The target is NADH dehydrogenase [ubiquinone] 1 beta subcomplex subunit 7, from Metazoa.

Target sequence: MAEKTERVMRVTAQEMADAKIPLNGRDYCAHLLIPLLKCRKETYYFPWKCHHEKHAWDKCQYDDLMYRTREKERRKLQEKGHL

Starting nanobody, numbered sequentially along the chain: DVQLVESGGGLVQAGGSLRLSCAASGFTFSKAYMYWGRQAPGKGREWVSGINPDGSVTAYASSVKGRFTISRDNAKNTLYLQMNNLKPEDTALYYCVKLLADDDDEEDYFYLLYYWGQGTQVTVSS

The two are predicted to dock like this:
């Protein structure tokens, strides 16, 4: 069954700007990207650090992709049903 | 272009020592995060050690901590790995690795990408 939960931005535009998030990272997962970038800087970008933060952000990115895919399919069915 | 040329590998008896060098060019070495990685036969690549740009912070995989020492000479654009008390398990192709850093502009380290050298072989016999 397609999920119908509305997504919300969990951080403000000012918070994203203050954290210097690049534009392609300013999405519904930005609240998880901010702590990831902070962890990476604090741990000197060592590649074996920040696994928990990376996992949380990755999961959000995957869930967002699935949401967008389900919404695209829901719209196609809705359009076909109204015709 | 980024170039990383490793040297100093060879055949050594267990308990011996080797010092690896990595000559770096094509970037500002003193601003780069640098690492050593390795790949043993039949295994995936693993991270061995890392060092920040001014050399003040180092880190090591648990399997090499206390035996290996990473260092850098920014005047010579050279990264080093001192390997002591070598074991047969240390046999691997050793790579010099550079974090492909954005510059100091608005770009951050959104996707961590690394440039790996061609490697130098270390073989530890028992």
């Amino acid at each position: 069954m397609a999920e119908k939960t509305e997504r919300v931005m969990r951080v403000t535009a000012q918070e994203m700007a203050d954290a210097k998030i690049p534009l392609n990272g300013r999405d519904y997962c930005a609240h998880l990207l901010i702590p990831l970038l902070k962890c990476r800087k604090e741990t000197y970008y060592f590649p074996w650090k920040c696994h928990h933060e990376k996992h949380a952000w990755d999961k959000c990115q995957y869930d967002d992709l699935m949401y967008r895919t389900r919404e695209k399919e829901r719209r196609k069915l809705q359009e076909k049903g109204h015709l | 272009d980024v170039q990383l040329v490793e040297s100093g590998g060879g055949l050594v008896q267990a308990g011996g020592s080797l010092r690896l060098s990595c000559a770096a060019s094509g970037f500002t070495f003193s601003k780069a995060y640098m690492y050593w990685g390795r790949q043993a036969p039949g295994k995936g690549r693993e991270w061995v050690s890392g060092i920040n740009p001014d050399g003040s912070v180092t880190a090591y995989a648990s399997s090499v901590k206390g035996r290996f020492t990473i260092s850098r000479d920014n005047a010579k654009n050279t990264l080093y790995l001192q390997m002591n008390n070598l074991k047969p398990e240390d046999t691997a192709l050793y790579y010099c690795v550079k974090l492909l850093a954005d510059d100091d502009d608005e770009e951050d380290y959104f996707y961590l990408l690394y440039y790996w050298g061609q490697g130098t072989q270390v073989t530890v016999s028992s």

All structures and effects on binding described here are computed predictions, and none has been measured in an experiment.

The first variant makes the swaps Y35L in the binder's CDR1 and A101R and D108E in its CDR3. Tyr35 hydrogen-bonds to the backbone of target Tyr45 and rests against target Phe46 and Pro47, while Ala101 and Asp108 make no lasting contact. The modelled interaction gets stronger, and this variant becomes the template for further swaps.

Leu35 gives up the hydrogen bond and sits against target Pro47 and Trp48. Arg101 lies against target Tyr45, and Glu108 hydrogen-bonds to that tyrosine while touching target Leu37. The longer CDR3 side chains probably help by reaching surface the short ones miss, though the gain cannot be assigned to one swap.

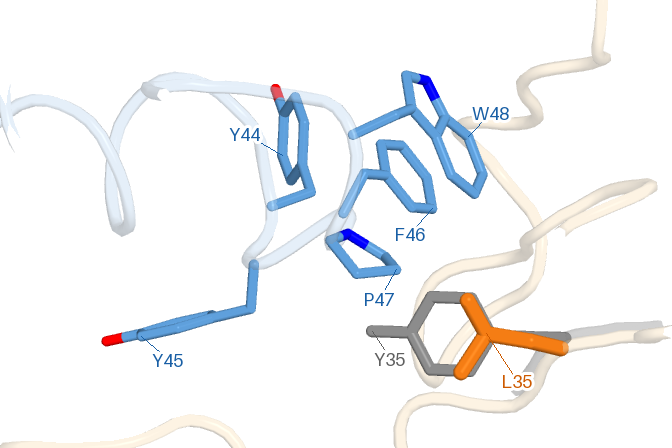
Y35L beside target residues Tyr44 to Trp48, with the old side chain in gray, the new one in orange and the target's residues in blue. These views use one predicted model apiece and draw its polar contacts as dashes; some don't hold up in repeat predictions, and the text doesn't count them.

Next come Y33K in CDR1, A59I in CDR2 and E108Q. Binder Tyr33 lies against target Tyr44 and Tyr45, Ala59 against target Phe46 and Trp48, and Glu108 meets target Leu37 and Tyr45. The variant comes out far behind in the prediction, and the template stays. The model finds no reliable placement for the binder, so new contacts cannot be read. Replacing a ring with a charged chain beside the target's tyrosines is one plausible cause.

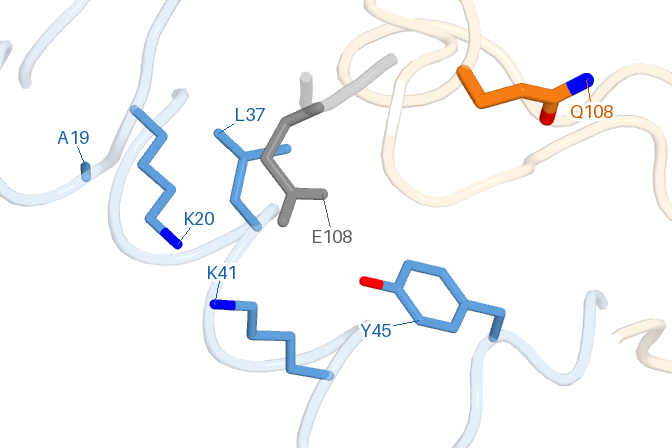
E108Q, with the variant laid onto the template's pose, near target Lys20, Leu37, Lys41 and Tyr45.

A59V is then combined with Y109H and L112I in CDR3. Ala59 touches target Phe46 and Trp48, the backbone of Tyr109 hydrogen-bonds to target Arg40, and Leu112 leans on that same arginine. The modelled interaction gets much weaker, so the swaps are dropped.

Val59 keeps the alanine's partners and Ile112 adds target Tyr45, but His109 loses the hydrogen bond and only grazes the target. Binder Leu35, Val57 and Tyr111 each lose a partner, while other contacts form. This reshuffling suggests that the binder sits differently, perhaps because valine and isoleucine branch close to the backbone.

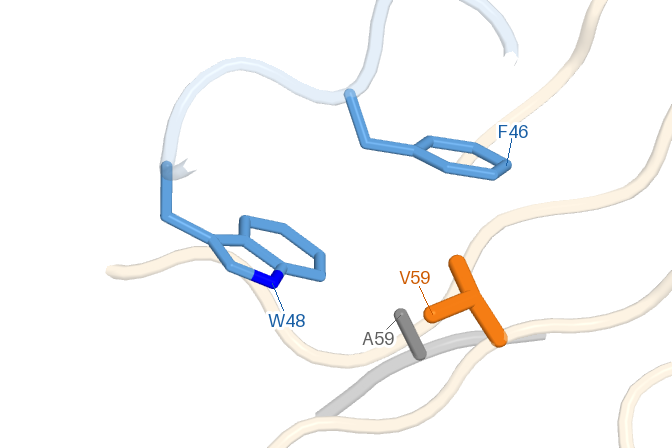
A59V next to target Phe46 and Trp48.

Another variant carries R101A, Y111N and L113E, all in CDR3. Arg101 rests on target Tyr45, Tyr111 on target Trp57, and Leu113 has no regular partner. This one falls behind the template in the prediction. Asn111 hydrogen-bonds to target Lys54, but neither Ala101 nor Glu113 holds a contact, and binder Glu108 loses target Leu37 and Tyr45. The new polar bond apparently does not make up for the lost packing on aromatic rings.

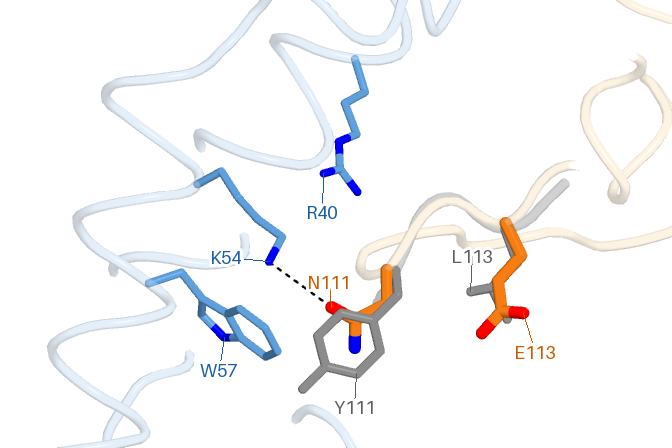
Y111N and L113E, with target Arg40, Lys54 and Trp57.

N52R in CDR2 is tried with L99D and L112F in CDR3. Asn52 just brushes target Tyr44, Leu99 sits against target Tyr45, and Leu112 against target Arg40. The modelled interaction weakens, leaving the template in place.

Arg52 now rests on target Tyr44 and Phe112 moves to target Pro47, but Asp99 makes no stable contact. Binder Tyr33 also loses target Tyr45. A short, charged carboxylate is costly to bury and is probably a poor substitute for leucine against that ring, although the other swaps may contribute.

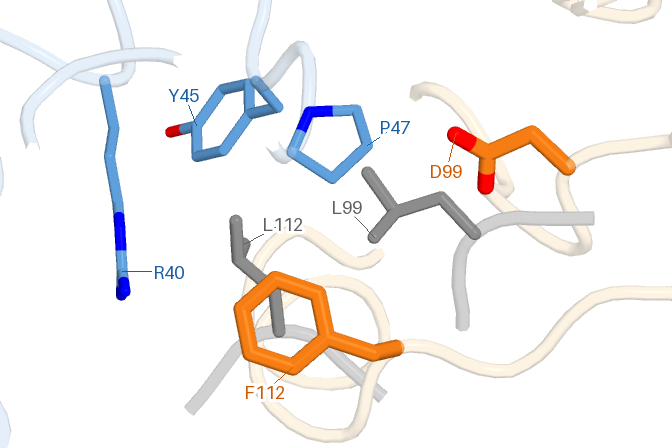
L112F and L99D among target Arg40, Tyr45 and Pro47.

The swaps Y109D, Y111D and L112M alter a stretch in which the Tyr109 backbone bonds to target Arg40, Tyr111 touches target Trp57, and Leu112 touches target Arg40. In the prediction the variant comes out about level, and the template is kept.

Both aspartates make only glancing contact, whereas Met112 spreads across target Arg40, Tyr45 and Pro47, and binder Arg101 gains a hydrogen bond to target Tyr45. Gains and losses may cancel. At least in this combination, neither tyrosine is indispensable.

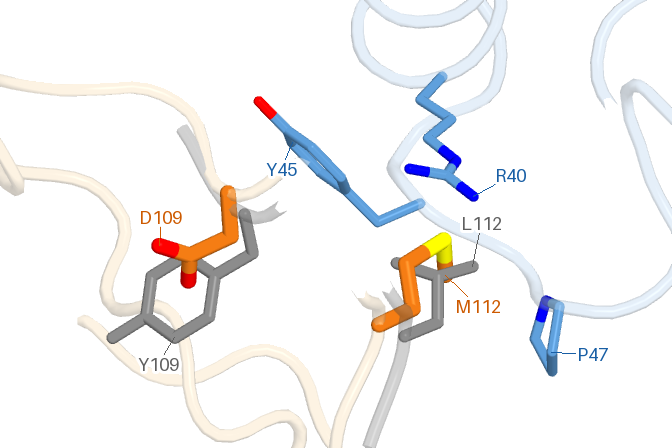
L112M and Y109D near target Arg40, Tyr45 and Pro47.

Y114W changes a single CDR3 residue, whose ring lies against target Pro47. The modelled interaction is essentially unchanged, and the swap is not carried forward. Trp114 rests on the same proline, and binder Arg101 again picks up a hydrogen bond to target Tyr45. Aromatic faces pair well with proline, and the smaller ring seems to be enough.

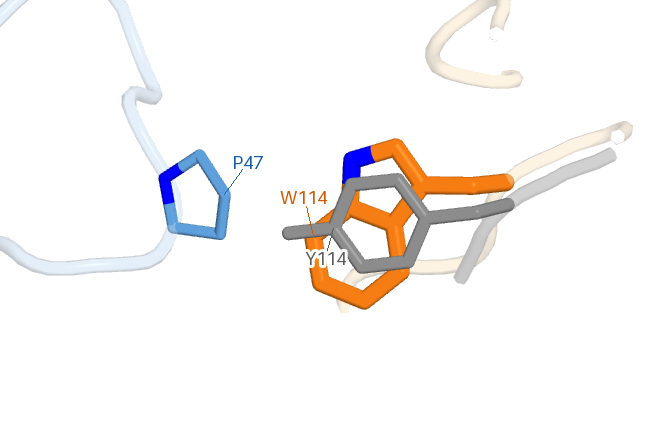
Y114W beside target Pro47.

The following variant combines Y33R, L99F and L112Y. In the template, Tyr33 touches target Tyr44 and Tyr45, Leu99 touches target Tyr45, and Leu112 touches target Arg40. It ends up far behind in the prediction and is set aside. No dependable bound arrangement emerges. As with Y33K, a positive charge replaces the ring at binder position 33, which casts suspicion on that change, but the larger side chains at 99 and 112 could also crowd the interface.

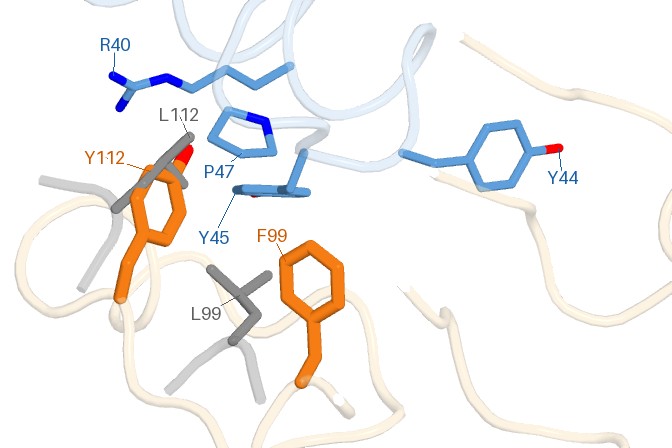
L112Y and L99F, with target Arg40, Tyr44, Tyr45 and Pro47.

L35P, E108Y and Y111G are made together. Leu35 contacts target Pro47 and Trp48, Glu108 contacts target Leu37 and Tyr45, and Tyr111 contacts target Trp57. The modelled interaction becomes much weaker, and the template stands.

Pro35 loses hold of the target, Tyr108 shifts to target Pro22, and Gly111 only skims target Arg40. The backbone bond from binder Tyr109 to that arginine also disappears. Beyond these losses, proline may disturb the strand it sits in, and glycine may loosen CDR3.

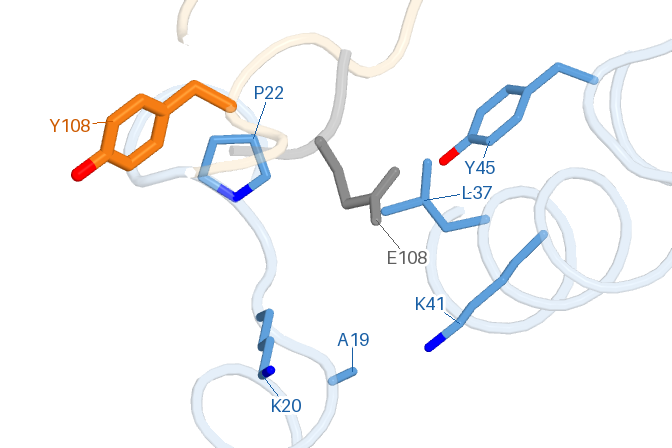
E108Y among target Lys20, Pro22, Leu37, Lys41 and Tyr45.

F110M acts alone on a CDR3 residue that nestles among target Pro22, Asn24, Gly25, Leu33 and Trp57, its backbone hydrogen-bonded to target Arg40. The variant comes out ahead in the prediction and takes over as the template. Met110 keeps all of these partners except Leu33, so added contact does not explain the gain. A flexible hydrophobic chain may fit this pocket more easily than a rigid ring.

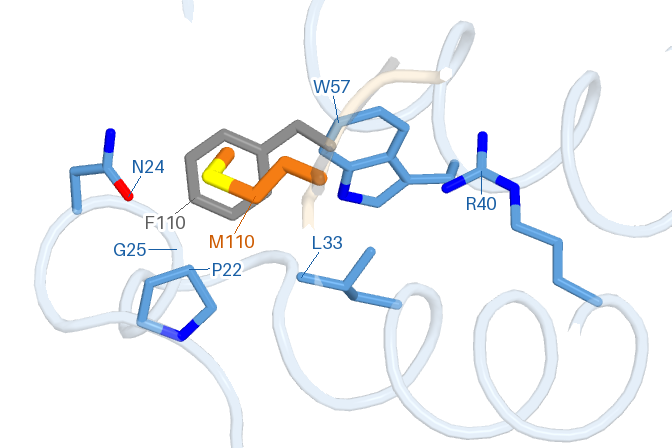
F110M, surrounded by target Pro22, Asn24, Gly25, Leu33, Arg40 and Trp57.

Y114F removes the hydroxyl from the binder ring that lies on target Pro47. The prediction shows no real difference, so the template keeps its tyrosine. Phe114 touches the same proline. Together with Y114W, this suggests that the aromatic face matters more here than any polar group on it.

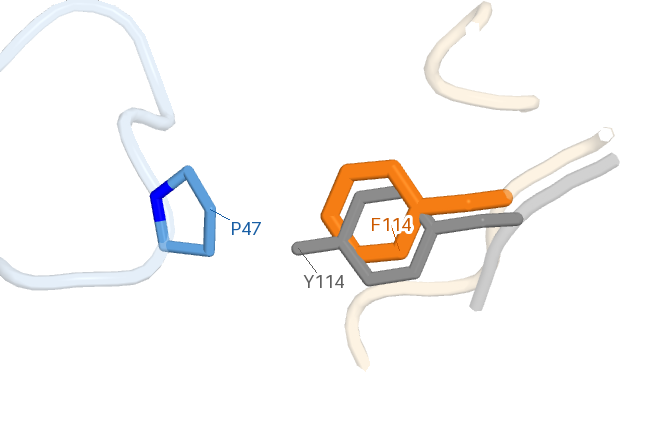
Y114F against target Pro47.

With M110L, the residue replaced is the methionine that touches target Pro22, Asn24, Gly25 and Trp57 and bonds through its backbone to target Arg40. The modelled interaction gets weaker, and Met110 stays.

Leu110 keeps these contacts and adds target Leu33. Elsewhere in the binder, Arg101 gains a hydrogen bond to target Tyr45, while Leu112 loses a contact with target Pro47. The contacts give no clear explanation, though in this loop the branched leucine may nudge its neighbours out of place.

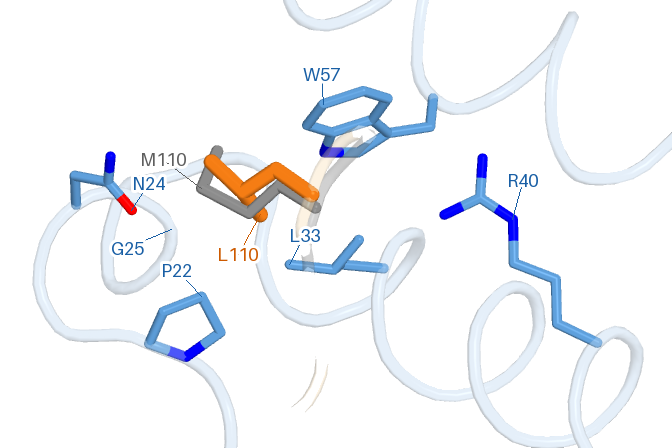
M110L, with target Pro22, Asn24, Gly25, Leu33, Arg40 and Trp57.

A further variant brings together L35S, G50A in CDR2, and R101K. Leu35 rests on target Pro47 and Trp48, Gly50 scarcely meets target Phe46 and Trp48, and Arg101 lies on target Tyr45. It comes out behind in the prediction and is not kept.

Ala50 now touches both target rings and Lys101 stays on target Tyr45, but Ser35 hardly reaches target Pro47, and binder Leu112 loses that proline. A small polar serine probably leaves this hydrophobic patch poorly covered, although lysine may also be a weaker partner for tyrosine than arginine is.

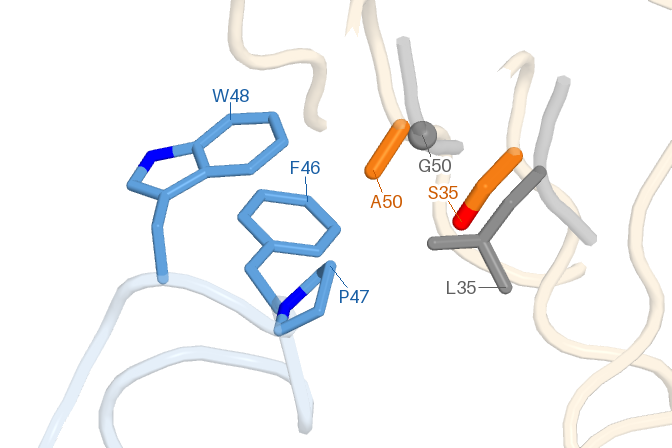
G50A and L35S beside target Phe46, Pro47 and Trp48.

Y109W is then joined with M110L and Y114F. The backbones of Tyr109 and Met110 bond to target Arg40, the methionine side chain occupies the pocket by target Pro22 and Trp57, and Tyr114 rests on target Pro47. The modelled interaction strengthens, and the variant becomes the new template.

Both backbone bonds persist, Leu110 adds target Leu33, and Phe114 stays on the proline. Alone, M110L is unfavorable and Y114F neutral, which points to Trp109 or to the swaps working together. Tryptophan gains no new target contact and is never tested alone, so the idea that it shapes the loop to suit leucine remains an inference.

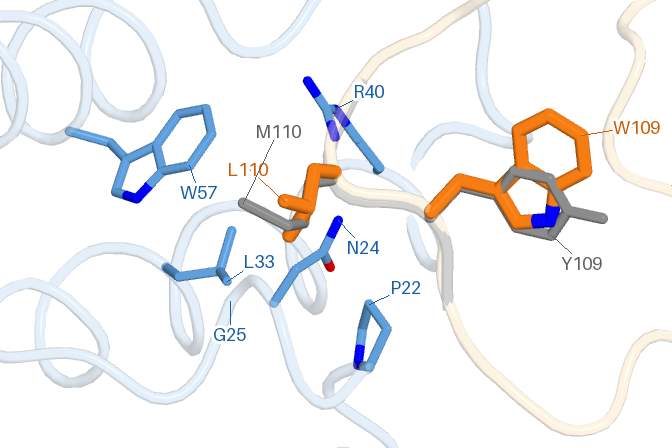
M110L and Y109W near target Pro22, Asn24, Gly25, Leu33, Arg40 and Trp57.

L99Y replaces just the binder leucine that sits against target Tyr45. The variant lands far behind in the prediction, and Leu99 is retained.

Tyr99 touches target Tyr45 and hydrogen-bonds to its backbone, and binder Trp109 reaches it too. However, binder Arg101 and Leu112 both lose that tyrosine, and Leu110 loses target Pro22. The larger ring seems to displace its neighbours, which would also fit the poor result of the variant containing L99F.

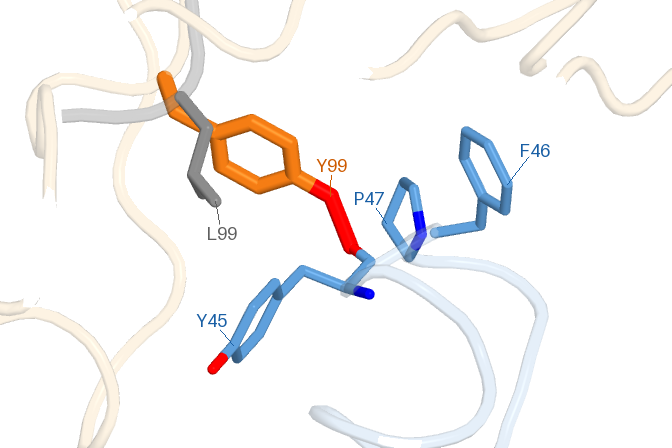
L99Y with target Tyr45, Phe46 and Pro47.

R101Y, also made alone, exchanges the binder arginine that lies along target Tyr45. The modelled interaction gets much weaker, so the template is unchanged. Tyr101 both touches and hydrogen-bonds to that tyrosine, and the contacts do not account for the drop. Arginine's long chain and flat, charged tip may suit the ring especially well, in keeping with the weaker predictions for the variants carrying alanine or lysine here.

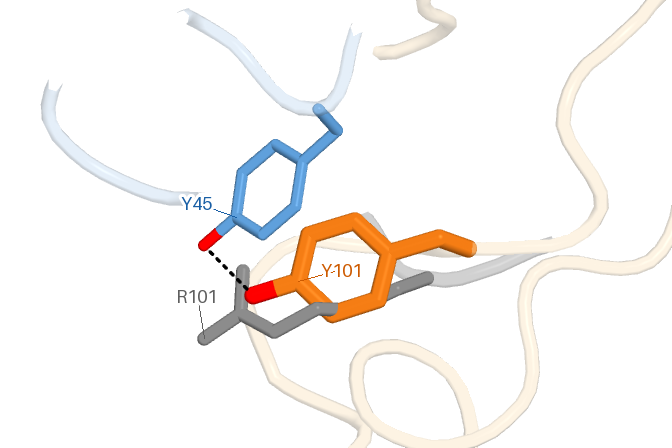
R101Y next to target Tyr45.

The best design overall carries Y35L, A101R, D108E, Y109W, F110L and Y114F. It comes out far ahead of the starting nanobody in the prediction, and its interface is modelled with confidence.

Final sequence: DVQLVESGGGLVQAGGSLRLSCAASGFTFSKAYMLWGRQAPGKGREWVSGINPDGSVTAYASSVKGRFTISRDNAKNTLYLQMNNLKPEDTALYYCVKLLRDDDDEEEWLYLLFYWGQGTQVTVSS

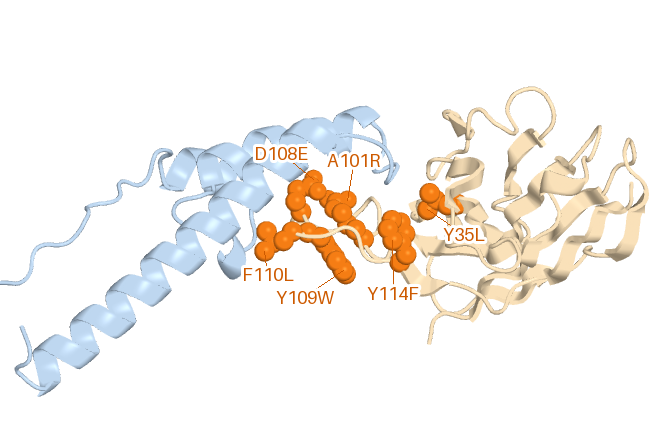
The whole final complex, with the target in pale blue, the binder in pale orange and the side chains that differ from the start as orange spheres.

The predictions favor a binder that covers the target's loop from Tyr44 to Trp48 with closely fitted, mostly hydrophobic side chains. Target Tyr45 is central, met by binder Tyr33, Leu99, Arg101, Glu108 and Leu112. The rest of that loop is covered by Leu35, framework Trp47, Val57, a small Ala59 and an aromatic residue at 114, where tyrosine, phenylalanine and tryptophan perform alike.

At the neighbouring patch, the predictions favor backbone hydrogen bonds from binder positions 109 and 110 to target Arg40, with a non-aromatic hydrophobic side chain at 110 between target Pro22 and Trp57. Methionine is preferred there alongside Tyr109 and Tyr114, while leucine does well alongside Trp109 and Phe114.

The clearest things to avoid are tyrosines at binder positions 99 and 101, each of which sharply weakens predicted binding despite adding a hydrogen bond. Positive charge at 33, proline or serine at 35, aspartate or phenylalanine at 99, larger branched residues at 59 and rings at 112 also appear unfavorable, though they are seen only in combination with other swaps.